# Fitting a minibinder to 3-alpha-hydroxysteroid dehydrogenase/carbonyl reductase

The binder covers a surface of 3-alpha-hydroxysteroid dehydrogenase/carbonyl reductase built mostly from helices and loops, where hydrophobic patches lie among polar and charged side chains. The first of the binder's two helices supplies most of the contacts. All structures here are computed, and each effect on binding is a judgment of the modelled interface, not a measurement.

Target sequence: MRVALTGGATGIGAQVAEKLRAGGHEVTAFDISEPTAAVDRWIQTDLSDPASIAAAIAEATGPFDALINNAGLPPREGLEEKILQVNYFGLKAFLDGMLDKLAPGAAIVNTASRAGAMWRQNLDEVKALMALSPGEVSEFMADRSMGATRAYNLSKEAVIVLTMAETETMIARGIRMNSVSPAAVSTGILDDFVAAFGEKVAQNIARVGRPGLPEEVADVILFLISPQSNWLRGTDIVIDGGMGALAQTDMLGLK

Starting binder: SREEAERLFKMENFYLDMSMLEQLFQLLDEHKGSDNKEEVKEEAEEIEQNFEKDREKAKEKFLKS

Computed backbone of the complex, before any changes:
């Protein structure tokens, strides 16, 4: 396969690139920084910058058999608007511009997060965000006094909704699109987390024994671009070690 | 109903926790092999304070009293 990948420089994306190369696939990375994993091509891309996105798409040589939209900014203070601009608007602009570079039968995977899980309860705000142009984002956030955590959660809610809402369009193009929603991943161990932040903060992780590994999320992404997932369209795949199932069981009184 | 509102608030808190855990694990990964333990603690306290502000906003949104 020929695979287009954003966010391939570190973490989950680096594992995706490594696994694709080990499988004999060709990887074009679209990243602001040069990838740590070996890739076949790197195109410097700033997803906060529409001109950079347009230049990267023009430079890309298709067709691609898969597009993996994994790039994103974390929920960090000082990044409030840039989180929405990169995680949702940059993702959407790159997706839209790359559609004509995809081969028939191509697969798309969008990296969301368990932080986006409440999209149904926040649907009015998700719809409001999705109706904006990028130039309207600053006022939208100011009107809501939106901090970095809510901006991040909203961006991931919007990625999940976008994936679902575009299903008919993707079917008409002969392609398919899904998302993954991982919980926290780390190469560290739970004991180090507990030592740094305490047992109480670690309660949900402790119930499932450890954080997820970047390669465990990458394996699901590879499955979603493989023929074994051909009947999956418009769905979000939860990858959280069971944390959500435990919380729902408790909240709904299912045991 | 009040019971449904309390359940939605608990769900929102759970997923706010997920966002905080992503931040805290990323903080640890970024400082892996570093001697900046005091900086990690200061950043972690800021993350936890912001989480508490978001929890209060969620409480007002779902449990308006």
């Amino acid at each position: 396969m020929r695979v287009a990948l954003t966010g391939g420089a570190t973490g989950i994306g680096a594992q995706v690139a490594e696994k694709l190369r080990a499988g004999g696939h060709e990887v074009t990375a679209f990243d602001i920084s040069e990838p740590t994993a070996a890739v076949d091509r790197w195109i410097q891309t700033d997803l906060s910058d529409p001109a950079s996105i347009a230049a990267a798409i023009a430079e890309a040589t298709g067709p691609f058999d898969a597009l993996i939209n994994n790039a994103g900014l974390p929920p960090r203070e000082g990044l409030e608007e840039k989180i929405l601009q990169v995680n949702y608007f940059g993702l959407k602009a790159f997706l839209d511009g790359m559609l004509d570079k995809l081969a028939p039968g191509a697969a798309i995977v969008n990296t969301a997060s368990r932080a986006g899980a409440m999209w149904r309860q926040n649907l009015d705000e998700v719809k409001a965000l999705m109706a904006l142009s990028p130039g309207e984002v600053s006022e939208f956030m100011a009107d809501r006094s939106m901090g970095a955590t809510r901006a991040y959660n909203l961006s991931k809610e919007a990625v999940i909704v976008l994936t679902m809402a575009e299903t008919e369009t993707m079917i008409a193009r002969g392609i398919r699109m899904n998302s993954v929603s991982p919980a926290a991943v780390s190469t560290g161990i739970l004991d180090d987390f507990v030592a740094a932040f305490g047992e109480k903060v670690a309660q949900n992780i402790a119930r499932v024994g450890r954080p997820g590994l970047p390669e465990e999320v990458a394996d699901v992404i590879l499955f979603l671009i493989s023929p074994q997932s051909n009947w999956l369209r418009g769905t979000d795949i939860v990858i959280d070690g069971g944390m959500g199932a435990l919380a729902q069981t408790d909240m709904l009184g299912l045991k | 109903s009040r019971e449904e509102a309390e359940r939605l608030f608990k769900m929102e808190n759970f997923y706010l926790d997920m966002s905080m855990l992503e931040q805290l694990f990323q903080l640890l990964d970024e400082h892996k092999g570093s001697d900046n333990k005091e900086e990690v603690k200061e950043e972690a306290e800021e993350i936890e304070q912001n989480f508490e502000k978001d929890r209060e906003k969620a409480k007002e949104k779902f449990l308006k009293s």

Each mutant makes substitutions in the working design, the best binder so far.

## 1. Leu16→Arg + Leu27→Ala + Phe62→Met

In the starting binder, Leu16 grazes target Thr149 and Asn153, Leu27 rests on target Phe197, and second-helix Phe62 meets target Gln121. The mutant is predicted to be harmful and is dropped. None of the replacements holds a steady contact, and two second-helix hydrogen bonds to the target disappear, so a thinner interface is probably responsible.

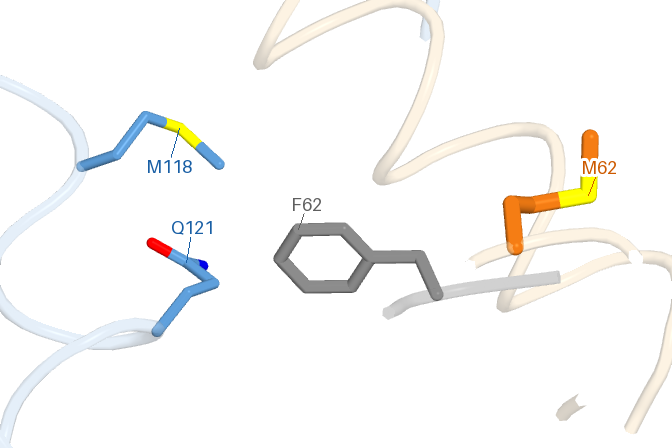
Phe62→Met near target Met118 and Gln121, with the old side chain gray, the new one orange and target residues blue. Here and below, any dashes link polar atoms that lie close in one sampled model; some don't hold up in repeat predictions, and the text doesn't count them.

## 2. Tyr15→Trp + Ser19→Ala + Asp54→Tyr

The original residues hydrogen-bond to target Arg114, Asn153 and Thr149, respectively. Replacing them is predicted to be harmful, so the working design stands. No reliable bound arrangement emerges, leaving no new contacts to interpret.

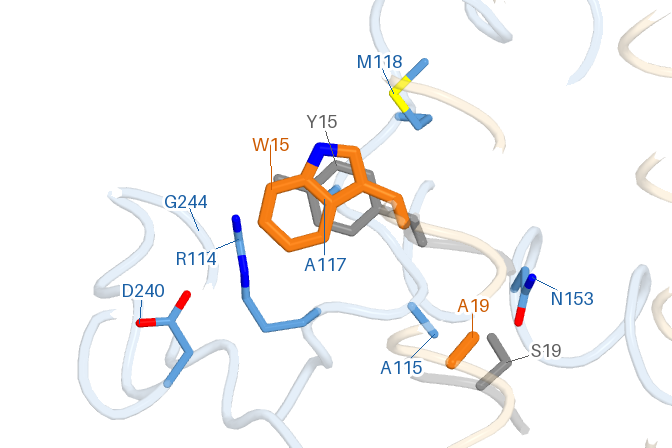
Tyr15→Trp + Ser19→Ala near target Arg114, Met118 and Asn153.

## 3. Tyr15→Val

First-helix Tyr15 lies against target Arg114, Ala117 and Met118, hydrogen-bonding to the arginine. This lone substitution is predicted to be helpful and is kept. Valine gives up the bond and nestles against target Ala115 and Met118, suggesting that a compact hydrophobic group fits here better than a large ring.

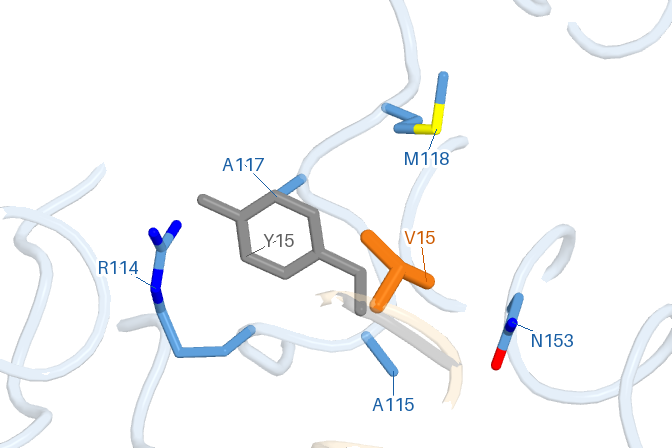
Tyr15→Val beside target Arg114, Ala115 and Met118.

## 4. Glu22→Arg + Glu30→Arg + Glu48→Gln

Binder Glu22 hydrogen-bonds to target Ser113 and Tyr152, Glu30 forms a salt bridge with target Arg76, and Glu48 touches target Val201. Predicted to be very harmful, this mutant is discarded. Arg22 bonds to the tyrosine but not the serine, Gln48 makes only faint contact, and Arg30 brings positive charge beside target Arg76. Either charge reversal could account for much of the loss.

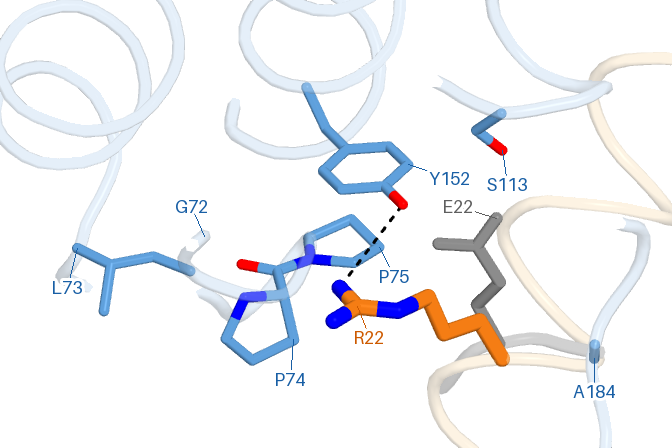
Glu22→Arg among target Pro74, Ser113 and Tyr152.

## 5. Lys10→Met + Met11→Gln

Early in the first helix, both residues touch target Met251, and Met11 also reaches target Met118. The pair is predicted to be harmless, with no gain to carry forward. Both replacements keep the same partners, so this patch seems tolerant of changes in polarity.

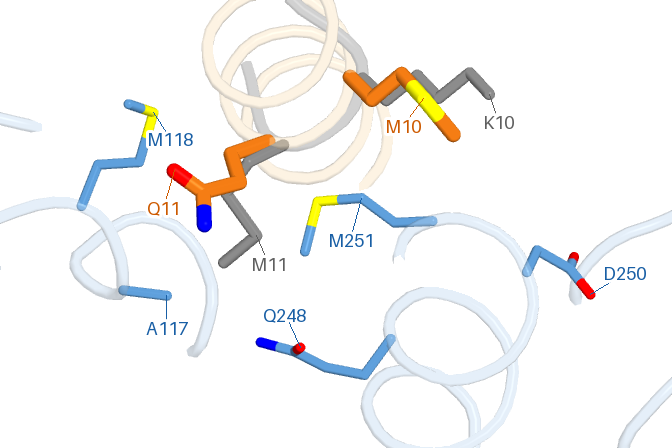
Lys10→Met + Met11→Gln near target Met118 and Met251.

## 6. Leu8→Lys + Ser19→Leu + Leu28→Phe

Binder Leu8 contacts target Gln121, Ser19 hydrogen-bonds to target Asn153, and Leu28 leans on target Phe197. The combination is predicted to be strongly harmful and is set aside. Lys8 loses the glutamine contact, while Phe28 touches more of the target. Leu19 trades its hydrogen bond for contact with target Pro75, Thr149 and Tyr152, perhaps crowding a site suited to a small hydroxyl-bearing residue.

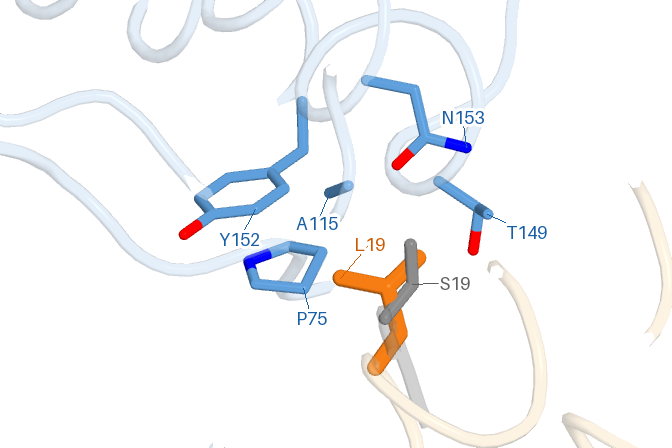
Ser19→Leu among target Pro75, Thr149, Tyr152 and Asn153.

## 7. Lys10→Gln

Binder Lys10 lies against target Met251. Glutamine is predicted to be harmless but no improvement, and lysine stays. The contact persists, as it does with methionine, implying that the positive charge matters little.

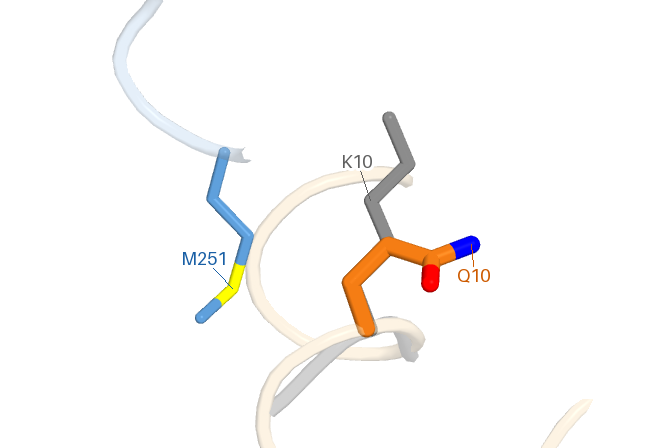
Lys10→Gln beside target Met251.

## 8. Asp17→Phe + Ser19→Thr

Midway along the first helix, Asp17 hydrogen-bonds to target Asn204 and Ser19 to target Asn153. These substitutions are predicted to be helpful, and both enter the working design. Phe17 covers target Val201 and Asn204. Thr19 preserves the hydrogen bond and, with an extra methyl group, also touches target Pro75 and Thr149. Added nonpolar contact at either position may explain the gain.

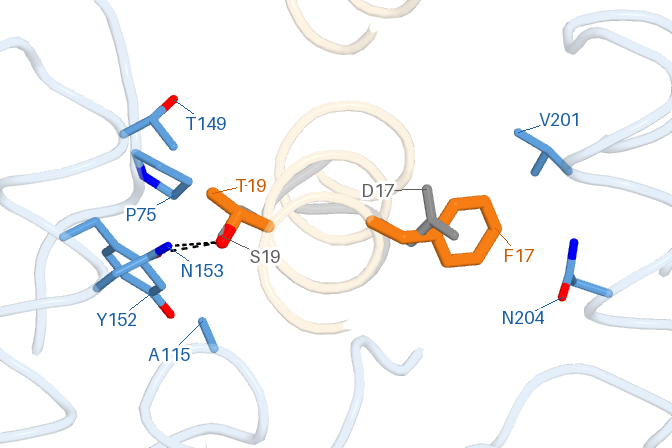
Asp17→Phe + Ser19→Thr with target Pro75, Asn153, Val201 and Asn204.

## 9. Phe14→Tyr + Glu30→Ala

Binder Phe14 sits against target Arg114, Met243, Gly244 and Ala247, while Glu30 pairs with target Arg76. The change is predicted to be harmful and is not retained. Tyr14 adds hydrogen bonds to target Arg114 and Asp240, but the salt bridge vanishes and binder Glu22 loses both its hydrogen bonds. Those losses plausibly outweigh the additions.

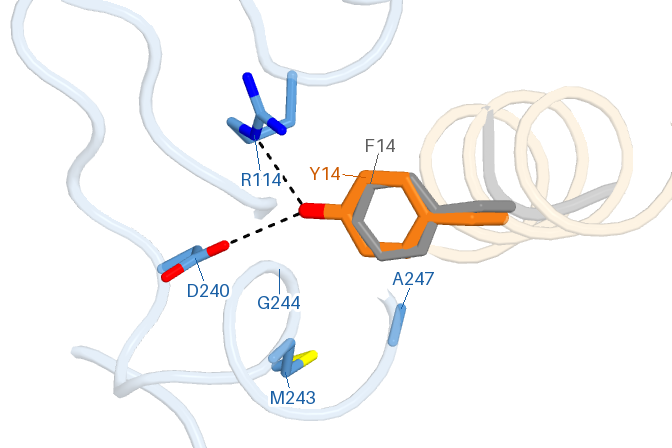
Phe14→Tyr near target Arg114, Asp240 and Met243.

## 10. Glu12→Pro + Phe17→His + Phe25→Trp + Glu48→Ser

Binder Glu12 touches target Met118, Phe17 covers target Val201 and Asn204, and Glu48 bonds to the backbone of target Gly198. Binder Phe25 fits against the target's Ala184–Ser186 loop and nearby hydrophobic residues. Together, the substitutions are predicted to be severely harmful, and none is kept.

His17 makes hydrogen bonds and Trp25 retains broad contact, though Ser48 loses the backbone bond. The contacts give no clear cause, but Pro12, lacking a backbone amide hydrogen, may disturb the first helix.

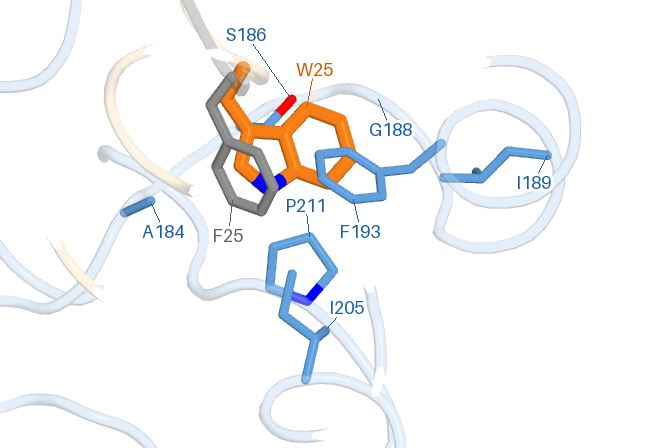
Phe25→Trp among target Ala184, Ser186, Phe193 and Ile205.

## 11. Gln26→Ser + Lys41→Leu + Arg55→Glu

Binder Gln26 only brushes target Pro74 and Arg76. On the second helix, Lys41 skims target Ala196 and Arg55 has no stable partner. The trio is predicted to be helpful and carries forward. Ser26 hydrogen-bonds to target Arg76, Leu41 meets target Phe193 and Ala196, and Glu55 forms a salt bridge with target Lys200. Each complements its neighbours chemically, so any could contribute.

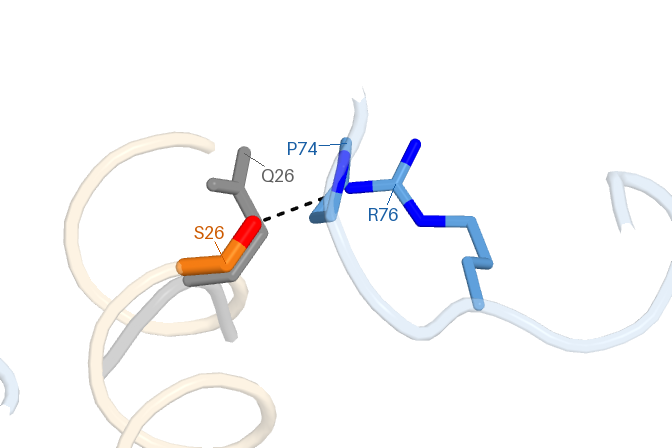
Gln26→Ser beside target Pro74 and Arg76.

## 12. Leu8→Ile + Met20→Tyr + Gln23→Ser + Glu48→Lys

Binder Leu8 touches target Gln121, Met20 touches target Val201, Gln23 bonds to the backbone of target Pro75, and Glu48 engages target Phe197 and Gly198. This mutant, predicted to be helpful, becomes the working design. The first three replacements keep their partners, while Lys48 has none. The cause is unclear, although new contacts from binder Leu28 and Lys32 to the target's Thr187–Ile189 loop may help.

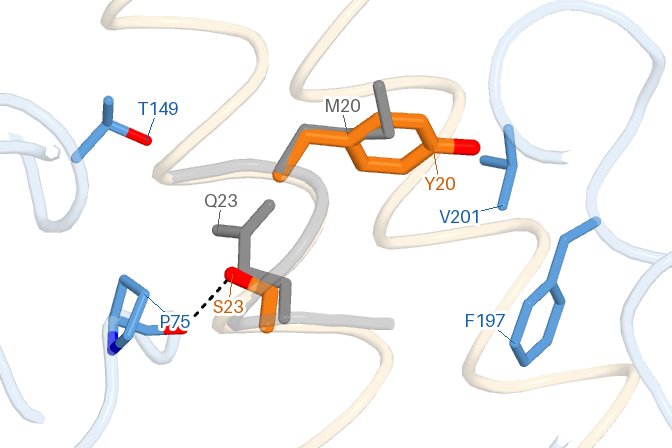
Met20→Tyr + Gln23→Ser near target Val201 and Pro75.

## 13. Lys10→Gln + Ser23→Ala + Phe51→Tyr

Binder Lys10 contacts target Met251, Ser23 bonds to the backbone of target Pro75, and Phe51 grazes target Lys200. The set is predicted to be harmless, leaving the working design unchanged. Gln10 keeps its contact, Ala23 loses the bond, and Tyr51 gains one to target Lys200. These bonds may offset each other, or both may matter little.

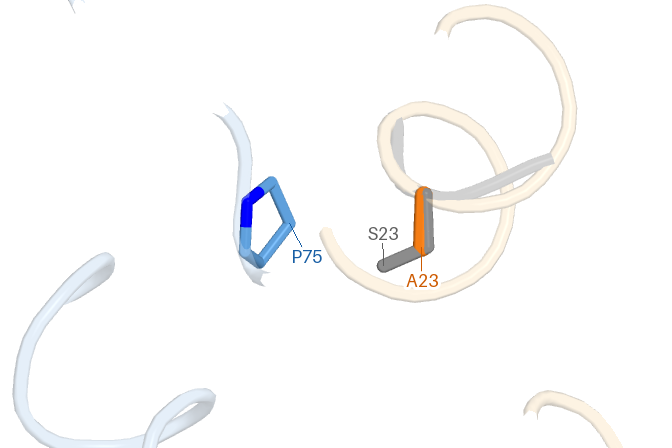
Ser23→Ala beside target Pro75.

## 14. Phe14→Leu + Glu30→Ser + Lys37→Leu

Binder Phe14 spans target Arg114 and the helix bearing Met243, Glu30 pairs with target Arg76, and Lys37 rests on target Phe193. Exchanging them is predicted to be very harmful, so all three stay as they are. Leu37 keeps its contact, but Leu14 reaches only target Ala247 and Ser30 cannot form the salt bridge. Losing the ring, the charge pair or both is the likely cause.

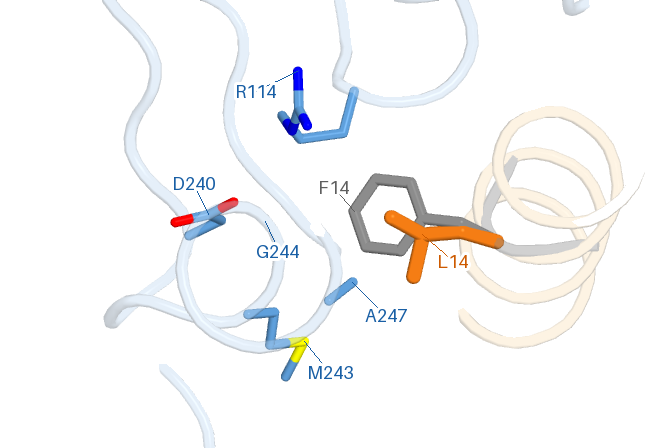
Phe14→Leu near target Arg114, Met243 and Ala247.

## 15. Tyr20→Asn + Phe25→Val + Ser26→Gly

Binder Tyr20 meets target Val201, Phe25 lies on target Ala184, Val185, Ser186 and Leu190, and Ser26 bonds to target Arg76. The mutant is predicted to be harmful and is dropped. Asn20 scarcely reaches its partner, Val25 retains only target Ala184 and Leu190, and Gly26 loses contact. The smaller residues probably leave gaps, and glycine may also loosen the helix.

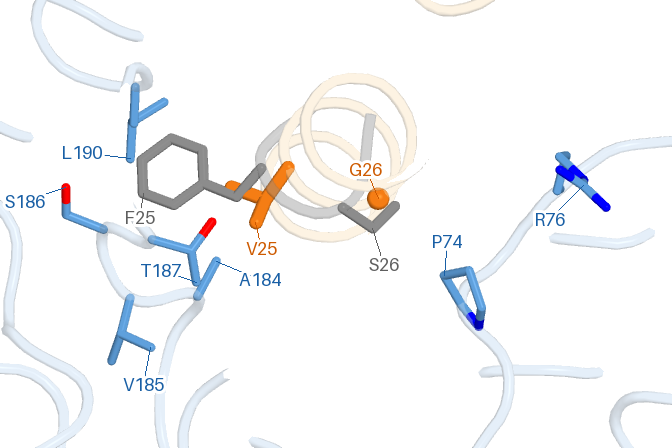
Phe25→Val + Ser26→Gly near target Arg76, Ala184 and Leu190.

## What the target wants from a binder

The best design is mutant 12, which also carries the substitutions of mutants 3, 8 and 11. Its interface is confidently modelled, and its predicted binding is far better than the starting binder's.

Final binder: SREEAERIFKMENFVLFMTYLESLFSLLDEHKGSDNKEEVLEEAEEIKQNFEKDEEKAKEKFLKS

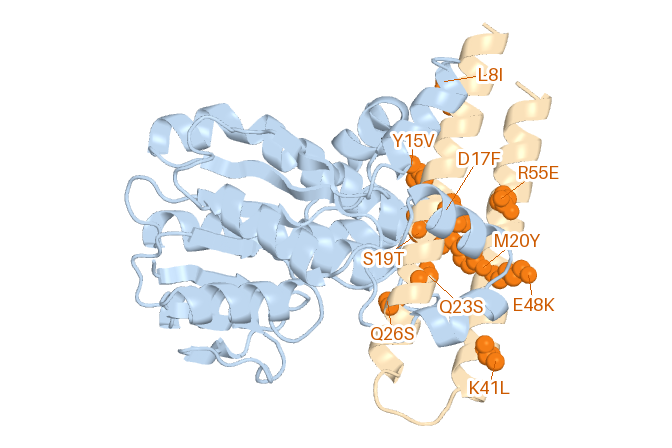
The final complex, with the target pale blue, the binder pale orange and side chains that differ from the start as orange spheres.

The predictions favor an interface carried by the binder's first helix, with phenylalanine at 14 against target Arg114 and Met243, at 17 over target Val201, and at 25 on the target's Ala184 loop. They prefer compact valine at 15, the only gain traced to a single substitution. Favored polar contacts come from small hydroxyl residues at 19 and 26, facing target Asn153 and Arg76, and glutamates at 22 and 30, facing target Tyr152 and Arg76. On the second helix, Leu41 and Glu55 may add hydrophobic contact and a salt bridge.

Binder positions 10, 11 and 23 appear tolerant. Judging from combined substitutions, the predictions disfavor removing the negative charge at 22 or 30, resizing the side chains at 14 or 25, losing the hydroxyl at 19, and putting proline or glycine within the first helix.